# Fitting a minibinder to the loops of a Thermotogales histone deacetylase superfamily protein

The surface this binder covers is mostly loops, with aromatic and aliphatic side chains lying among charged ones. It belongs to a histone deacetylase superfamily protein from Thermotogales. The 63-residue minibinder meets it with its second helix, the following loop and part of its third helix. Every structure and outcome here comes from a model's prediction, not from an experiment.

Target sequence: MKIVYDPAHVSHYPTKEIDKGRFIENPEKPERINQIKDALIMKGFDNFVPPSKFPINYIYLVHDEEYVSWLKAKCESLSEDEEYITEVFGYDKCFDTGTPIKRNTFEVAKRAVDAALTAARLIDSNNVVYALIRPPGHHATRGYCGGYCYFNNAAICAMYFLKRGAERVAILDLDFHHGNGTQEIFYDTDMVYYISIHGDPKYFYPWITGRESEVGEGPGEGFNLNLPLPPKADWSEYSAALAYAVNEIRDYYPDVLIVSLGFDTHKDDPVGDFLLTDQDYSKMAKQLSKLKIPMLVIQEGGYNPQANAASAVNFFSALE

Starting binder: DEELEAFQQIVFEKMKEYIQKNNLTAKQFEIEMVQLVKGGFLTPDQAQKLYEVYMKHVAERAQ

Co-folded model of the target and the binder:
Amino acid sequence: MKIVYDPAHVSHYPTKEIDKGRFIENPEKPERINQIKDALIMKGFDNFVPPSKFPINYIYLVHDEEYVSWLKAKCESLSEDEEYITEVFGYDKCFDTGTPIKRNTFEVAKRAVDAALTAARLIDSNNVVYALIRPPGHHATRGYCGGYCYFNNAAICAMYFLKRGAERVAILDLDFHHGNGTQEIFYDTDMVYYISIHGDPKYFYPWITGRESEVGEGPGEGFNLNLPLPPKADWSEYSAALAYAVNEIRDYYPDVLIVSLGFDTHKDDPVGDFLLTDQDYSKMAKQLSKLKIPMLVIQEGGYNPQANAASAVNFFSALE
Amino acid sequence: DEELEAFQQIVFEKMKEYIQKNNLTAKQFEIEMVQLVKGGFLTPDQAQKLYEVYMKHVAERAQ
Repeated sequence: MKIVYDPAHVSHYPTKEIDKGRFIENPEKPERINQIKDALIMKGFDNFVPPSKFPINYIYLVHDEEYVSWLKAKCESLSEDEEYITEVFGYDKCFDTGTPIKRNTFEVAKRAVDAALTAARLIDSNNVVYALIRPPGHHATRGYCGGYCYFNNAAICAMYFLKRGAERVAILDLDFHHGNGTQEIFYDTDMVYYISIHGDPKYFYPWITGRESEVGEGPGEGFNLNLPLPPKADWSEYSAALAYAVNEIRDYYPDVLIVSLGFDTHKDDPVGDFLLTDQDYSKMAKQLSKLKIPMLVIQEGGYNPQANAASAVNFFSALE
Repeated sequence: DEELEAFQQIVFEKMKEYIQKNNLTAKQFEIEMVQLVKGGFLTPDQAQKLYEVYMKHVAERAQ
């Protein structure tokens, strides 16, 4: 199995956020994926591939030019030491106070996209490729950053596959949080089927999107599937939702499956609120392997580095 | 504290009135609610209640 990893991700180091009006330490740290890398190496997953550079045009397949220009200009306006947190009611293209911007943010976010696209290019008729990347992507909308996300890595990869002749792309979002950005990007098309299993937005970020009633629009009606679960959902509840999602993917018959994989569903994650154990990720991977579809796995959330590492080893070992 | 709760209640009442007087798009509503909750101006429960107000307003506007 090829793993795309860029060691330069460590230069992306958000230190703080405002969460529900309080300054807290930002949990989106290098360790959350570096421990995954180390644990996968220890288990014999040693086929690491560095990212290639891709033209910025792939980002424009998803993101508004005004947004990309704004982010670049905002980064360039900051001194090397500044960490900028958006103001509520401002004109910034950021929808939350948890997504700081630094002088290097545009560059590190572009490198994450390059790594995701490198992984997408390595997909062939019958393989699995893992984009072990940060920052994550599934909250980034066409025109706004938020939720620790600046560019939507999975959405850009879906557009890459469509431009290269794929007729149908499925995105299965297994992060604890609803991928509001990915949903928005593909809400009006049947060429990308977005399916998400997540914490009920009544209780959990992003609070407004992720309801079962959100089924797509126009040509996209019936090609957006939200499967919200209650607080403290365990494997019993999660596996029922996963079985339904797998059936929907099989019936859709996609040319490629993109998995937005977050380990923030683990019982020891400090941000999420599900009760999955290390071994449940083995069961999860076994269900997905039954689809027999080329699979691009893209790293999203997960904020307990030790739980991330154990969960990733179990998941990829079970994929065969 | 009690001062924060009182402030959040003021923001909640003003946002309810704003939603009822304006035709926010779904995207505009989403952005504003996420910013307000994350920024500490509303609670998640208040945002849920404003979502119900918004959905009712949208349904009435469509009639």

Each candidate is built on the best design so far and compared with it. Mutations always refer to the binder.

## Helix 2 and the contacts beside it

The first candidate combines F29L, E30K and F41L. Binder Phe29 and Glu30 both rest on target Ile208, and Glu30 also touches target Thr209 and hydrogen-bonds to Asn180. In the binder's loop, Phe41 lies against target Val88.

The predicted verdict is strongly detrimental. The model cannot place this variant reliably, so there are no new contacts to inspect, and any of the three mutations could be responsible.

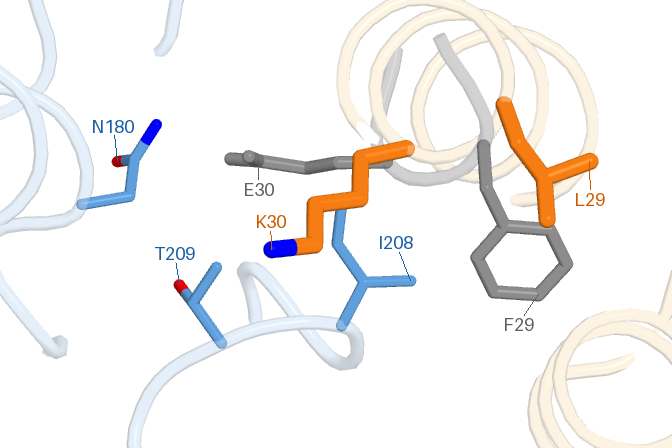
E30K and F29L beside target Asn180, Ile208 and Thr209, with old side chains in gray, new ones in orange and target residues in blue. These views use one predicted model apiece and draw its polar contacts as dashes; the discussion ignores those that don't recur across predictions.

L36K puts a lysine where the binder's leucine leans on target Phe89. It seems not to matter for predicted binding, and the starting design stays. Lys36 touches target Val88 as well as Phe89, so its long aliphatic stem probably stands in for the leucine.

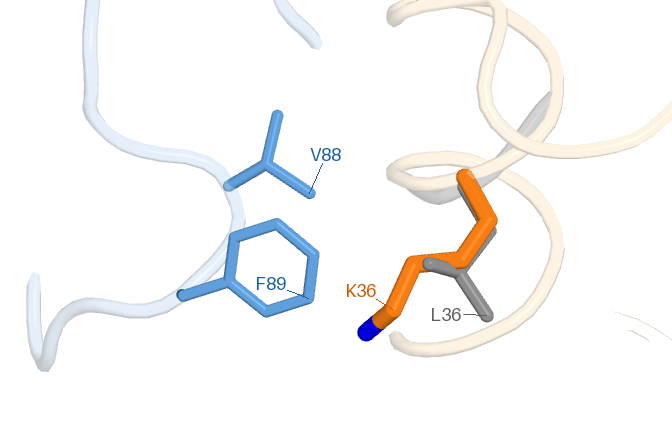
L36K with target Val88 and Phe89.

Over on helix 3, Q48H replaces a glutamine that hydrogen-bonds to target Arg211. For binding, the mutation is predicted to be inconsequential, and it is not adopted here. His48 also bonds to the arginine, plausibly because a ring nitrogen can accept a hydrogen bond much as the amide oxygen does.

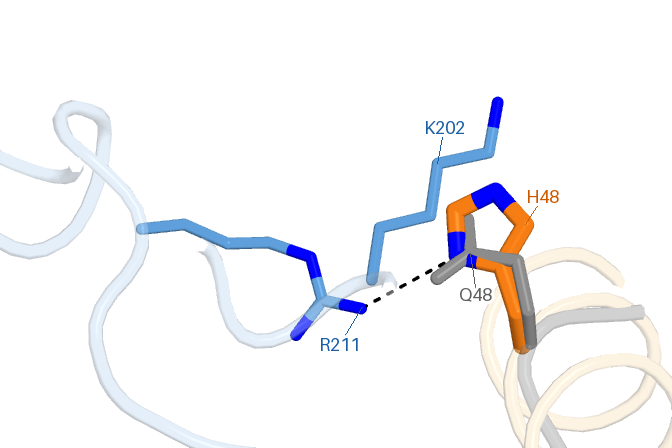
Q48H near target Lys202 and Arg211.

V37I adds one carbon to a binder valine that sits against target Trp207. This variant is expected to bind less tightly than the best design so far. Ile37 still meets the tryptophan, but neighbouring binder Lys38 loses its packing against target Asp19 and Thr97. My reading is that the extra bulk nudges the lysine out of position.

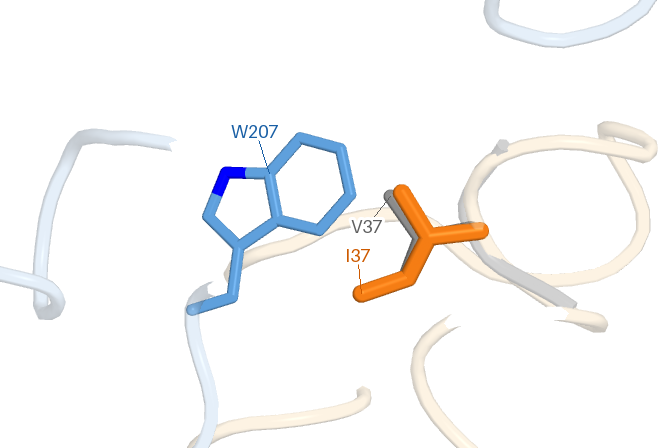
V37I against target Trp207.

Q48M exchanges the glutamine bonded to target Arg211 for a methionine of similar length. I'd call it a loser by a wide margin in the prediction, with no dependable bound structure. Methionine is a poor hydrogen-bond acceptor, and since histidine is tolerated, the likely requirement here is a polar partner for the arginine.

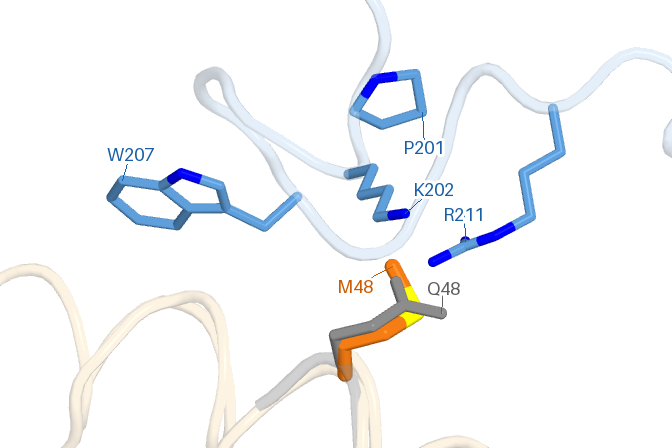
Q48M among target Pro201, Lys202, Trp207 and Arg211.

V34A trims a binder valine nestled among target Phe95, Tyr205 and Pro206. The computed verdict is severely detrimental, and the binder no longer settles into a clear position. Alanine probably leaves a gap among those rings, giving up hydrophobic burial in the middle of the interface.

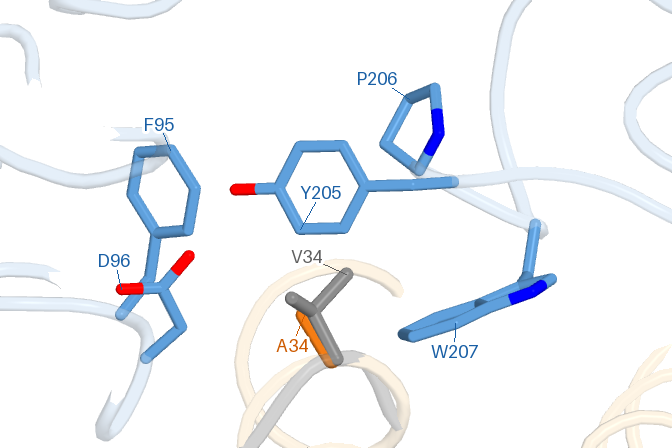
V34A laid onto the earlier design's pose, with target Phe95, Asp96, Tyr205, Pro206 and Trp207.

Next come E30V, G39Q and Q48W together. Binder Glu30 and Gln48 hydrogen-bond to target Asn180 and Arg211 respectively, while Gly39 just grazes target Ile18, Lys20, Gly21, Val88 and Thr97.

The combination seems to hurt modelled binding badly, and no trustworthy arrangement emerges. Glutamine may not fit where glycine sits so close to the target, and neither valine nor tryptophan offers a good side-chain acceptor. These possible causes can't be separated.

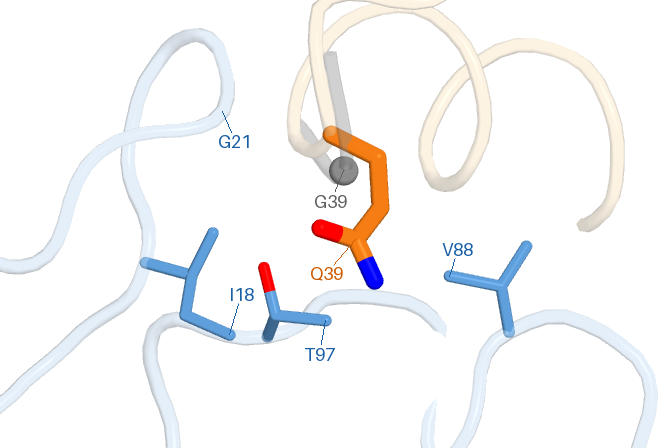
G39Q with target Ile18, Gly21, Val88 and Thr97.

F29D swaps the binder ring resting on target Ile208 for a short acid. For binding, this is predicted to be very harmful, leaving the binder's placement uncertain. A carboxylate is costly to strip of water and gains little from an isoleucine, which likely explains the result.

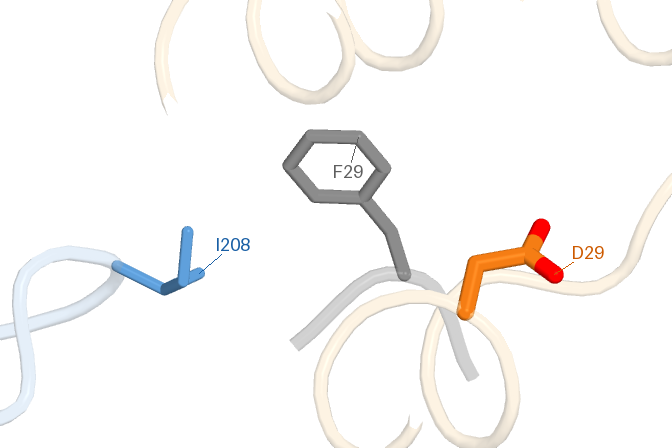
F29D next to target Ile208.

Another candidate carries E30M, L36M and F41G. Binder Glu30 contacts target Asn180, Ile208 and Thr209, Leu36 covers target Phe89, and Phe41 covers target Val88.

It is expected to bind far less tightly than the best design so far, which is still the starting sequence. Without a credible complex, I can only suspect the missing polar group at position 30 or the replacement of a large ring by flexible glycine.

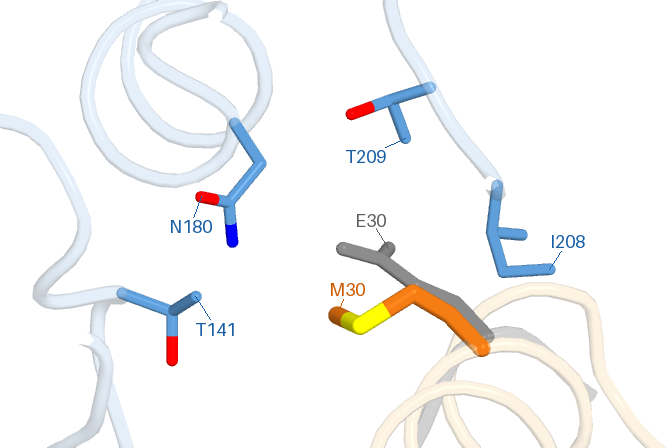
E30M near target Thr141, Asn180, Ile208 and Thr209.

## Around the target's Phe95 loop

Q35R changes a binder glutamine that lies against target Val88 and Phe95 and hydrogen-bonds to the backbone of Cys94. Its own main chain also bonds to that of target Phe95.

I'd call Q35R a predicted winner, and it becomes the best design so far. Arg35 keeps the packing and the Cys94 bond, adds bonds to the backbone of target Gly90 and Asp92, and forms a salt bridge with Asp92. A long side chain tipped with positively charged donors seems well matched to a loop offering carbonyls and an acid.

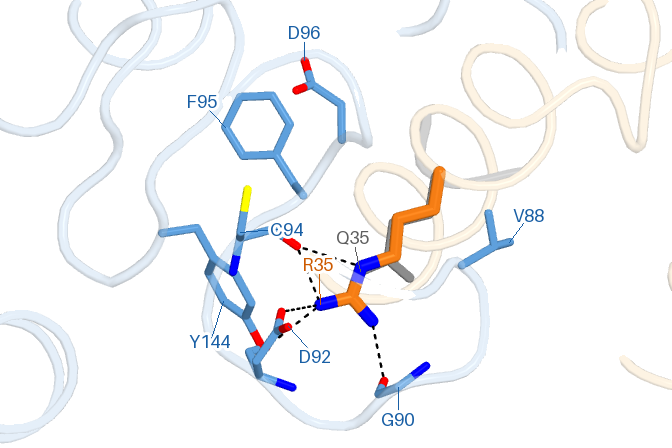
Q35R with target Val88, Gly90, Asp92, Cys94, Phe95, Asp96 and Tyr144.

On that background come E30K, I31M and L36A. Binder Glu30 bonds to target Asn180 and touches Ile208 and Thr209. Binder Ile31 meets target Phe95 and Tyr144, and Leu36 now spans target Val88 and Phe89.

The modelled verdict is detrimental. Lys30 keeps only target Ile208 and Ala36 only Phe89, while Met31 retains both partners. Binder Val11, Met15 and Glu32 gain contact with target Phe89, but Lys27 loses its packing with target Glu184, Phe29 leaves target Ile208, and Arg35 loses its bond to target Gly90. This suggests that the binder shifts, perhaps because the Asn180 bond is gone.

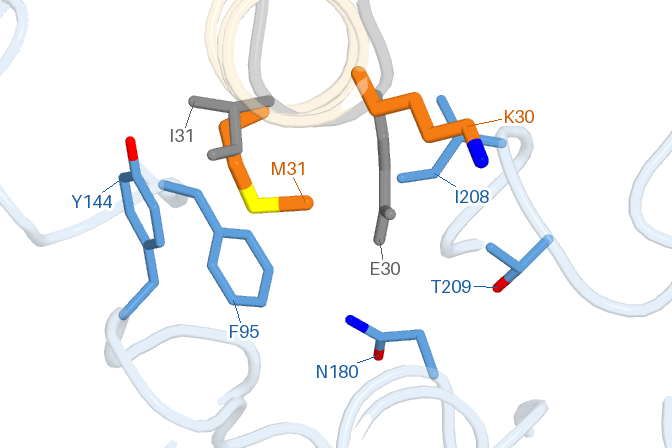
E30K and I31M beside target Phe95, Tyr144, Asn180, Ile208 and Thr209.

I31R, K38R and F41H alter three separate contacts. Binder Ile31 sits on target Phe95 and Tyr144, and Phe41 on target Val88 and Phe89. Binder Lys38 forms salt bridges with target Glu17 and Asp19, lies along Asp96, Thr97 and Trp207, and makes main-chain bonds to Lys20 and Gly21.

Together they seem to hurt predicted binding greatly, and the model finds no convincing fit. Arginine preserves the charge at 38 but may be too broad for that site, while the other two mutations make hydrophobic contacts more polar.

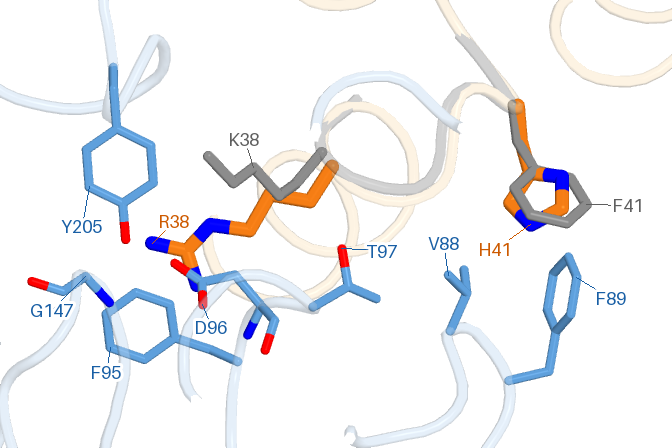
K38R and F41H laid onto the earlier design's pose, with target Val88, Phe89, Phe95, Asp96, Thr97, Gly147 and Tyr205.

The next set is A6K, I31V and V34I. Binder Ala6, on helix 1, has no lasting contact with the target. Binder Ile31 and Val34 share target Phe95, with the former also touching Tyr144 and the latter Tyr205 and Pro206.

For binding, the set is computed to be beneficial, and all three are carried forward. Val31 and Ile34 keep the same partners, Lys6 stays off the interface, and binder Lys27 gains contact with target Tyr144. Moving a carbon's worth of bulk one turn along the helix may seat it better, though no mutation is tested alone.

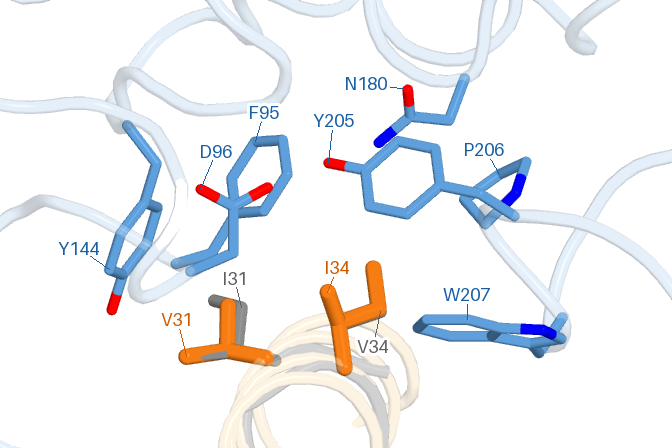
V34I and I31V among target Phe95, Asp96, Tyr144, Asn180, Tyr205, Pro206 and Trp207.

## The target's Trp207 loop, the centre and the periphery

I10E, M33A and Q48H change one residue in each binder helix. Ile10 makes no regular target contact, Met33 touches target Ile208, and Gln48 bonds to target Arg211.

This variant is predicted to bind more tightly than the best design so far and takes its place. Ala33 still reaches Ile208, and His48 keeps the arginine bond. Binder Glu30 loses target Thr209 and Ile34 loses target Tyr205, so the contacts don't explain the gain. Q48H alone is neutral on the starting background, which gives no grounds for crediting it.

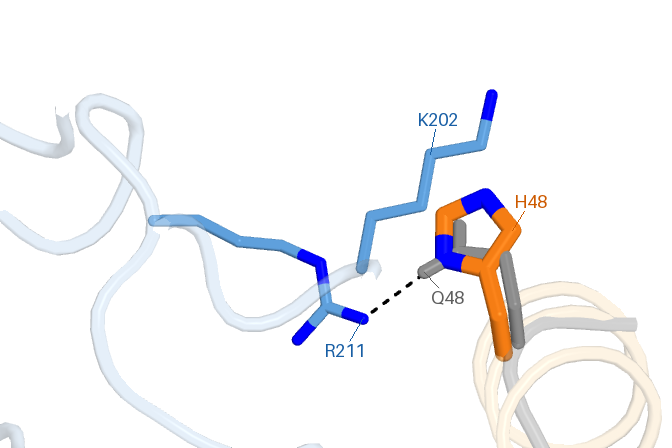
Q48H alongside target Lys202 and Arg211.

Now take I34V, R35P and P44L. Binder Ile34 rests on target Phe95 and Pro206, Arg35 holds the target loop around Asp92, and Pro44 lies against target Trp207.

On the prediction, I'd call this a heavy loser. Pro35 touches target Val88 and Phe89 but makes none of arginine's polar bonds. Val34 now meets target Phe95, Trp207 and Ile208, and Leu44 meets target Tyr203 and Trp207. Binder Val31 leaves target Phe95, Leu36 and Phe41 leave target Val88, and Glu30 approaches the like-charged target Glu184. Proline is my main suspect because it can also distort the helix, but its effect isn't isolated.

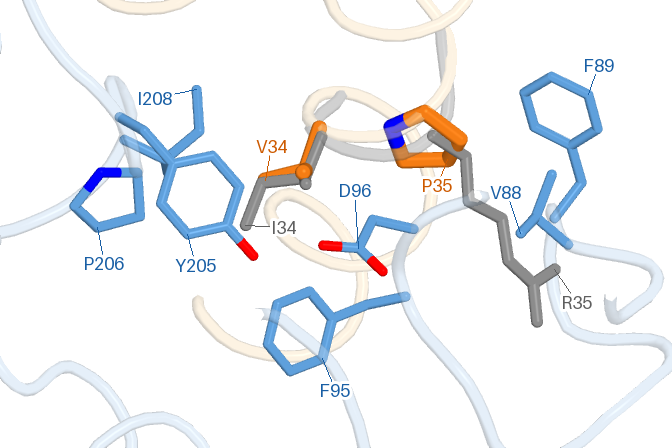
R35P and I34V with target Val88, Phe89, Phe95, Asp96, Tyr205, Pro206 and Ile208.

I34M, R35D and F41W again change the binder isoleucine on target Phe95 and Pro206 and the arginine paired with target Asp92, along with the phenylalanine on target Val88 and Phe89.

The predicted verdict is sharply detrimental, with no well-defined complex. Asp35 would put a negative charge near target Asp92 and could not donate side-chain hydrogen bonds to the loop. The altered shapes at 34 and 41 may add to the cost.

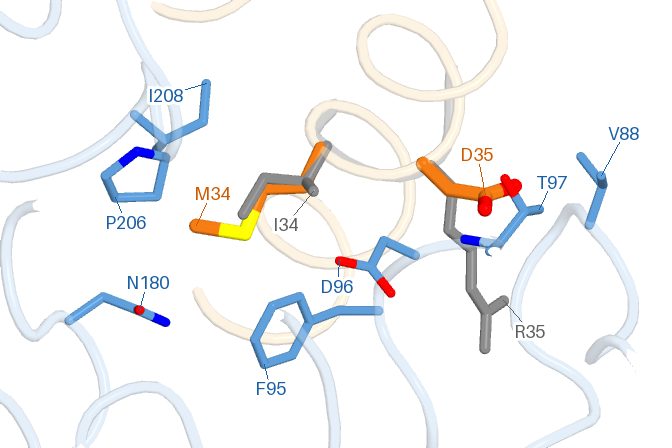
R35D and I34M near target Val88, Phe95, Asp96, Thr97, Asn180, Pro206 and Ile208.

E32A, E52D and V58K change one binder residue on helix 2 and two on helix 3, none in sustained contact with the target. They seem not to matter for computed binding and are not kept. The replacements make no lasting contacts either, which is probably why so little changes.

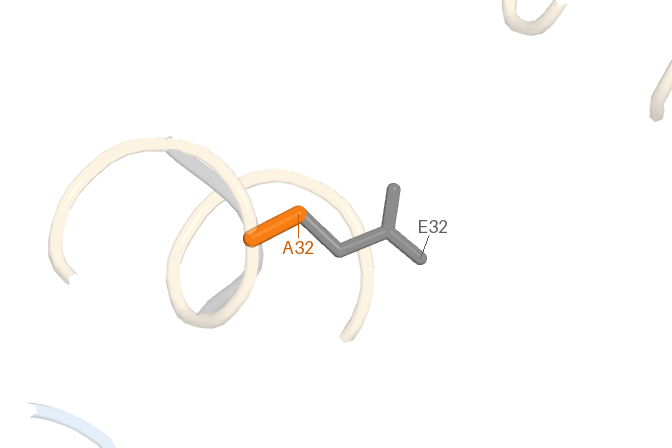
E32A, with no target residue close enough to be drawn.

## The interface as a whole

The best design overall carries A6K, I10E, I31V, M33A, V34I, Q35R and Q48H. It is predicted to bind far better than the start, and its interface is modelled with confidence.

Final binder: DEELEKFQQEVFEKMKEYIQKNNLTAKQFEVEAIRLVKGGFLTPDQAHKLYEVYMKHVAERAQ

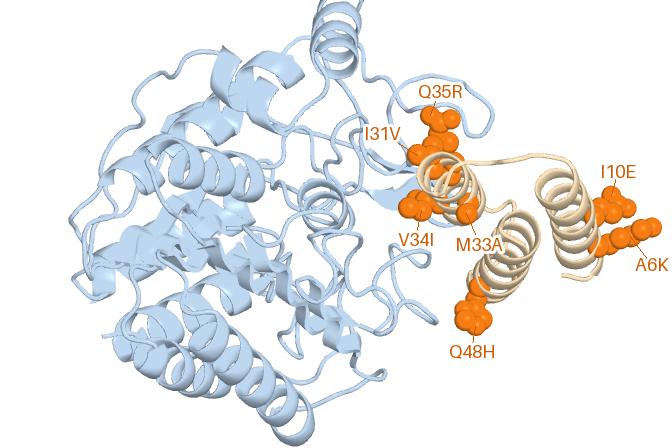
The whole final complex, with the target in pale blue, the binder in pale orange and side chains that differ from the start as orange spheres.

The predictions favor a helix 2 with close hydrophobic packing and well-placed positive charges. Arg35, reaching target Asp92 and the nearby backbone, is the only gain traced to a single mutation. Binder Lys38 pairs with target Glu17 and Asp19, and Lys27 with target Glu184, though neither lysine is tested alone.

For packing, they favor phenylalanine at binder position 29 against target Ile208, valine at 31 with isoleucine at 34 around target Phe95, and valine at 37 on target Trp207. Position 48 appears to need an acceptor, glutamine or histidine, for target Arg211. Binder Glu30 and Phe41 are worth keeping, since every candidate that changes them fares worse, although always alongside other mutations. There is more freedom at 36, which accepts lysine, and at 32, 52 and 58.

The clearest things to avoid are aspartate at 29, alanine at 34, isoleucine at 37 and methionine at 48. On the weaker evidence of combined mutations, the predictions also disfavor proline or an acid at 35 and a bulky replacement for binder Gly39.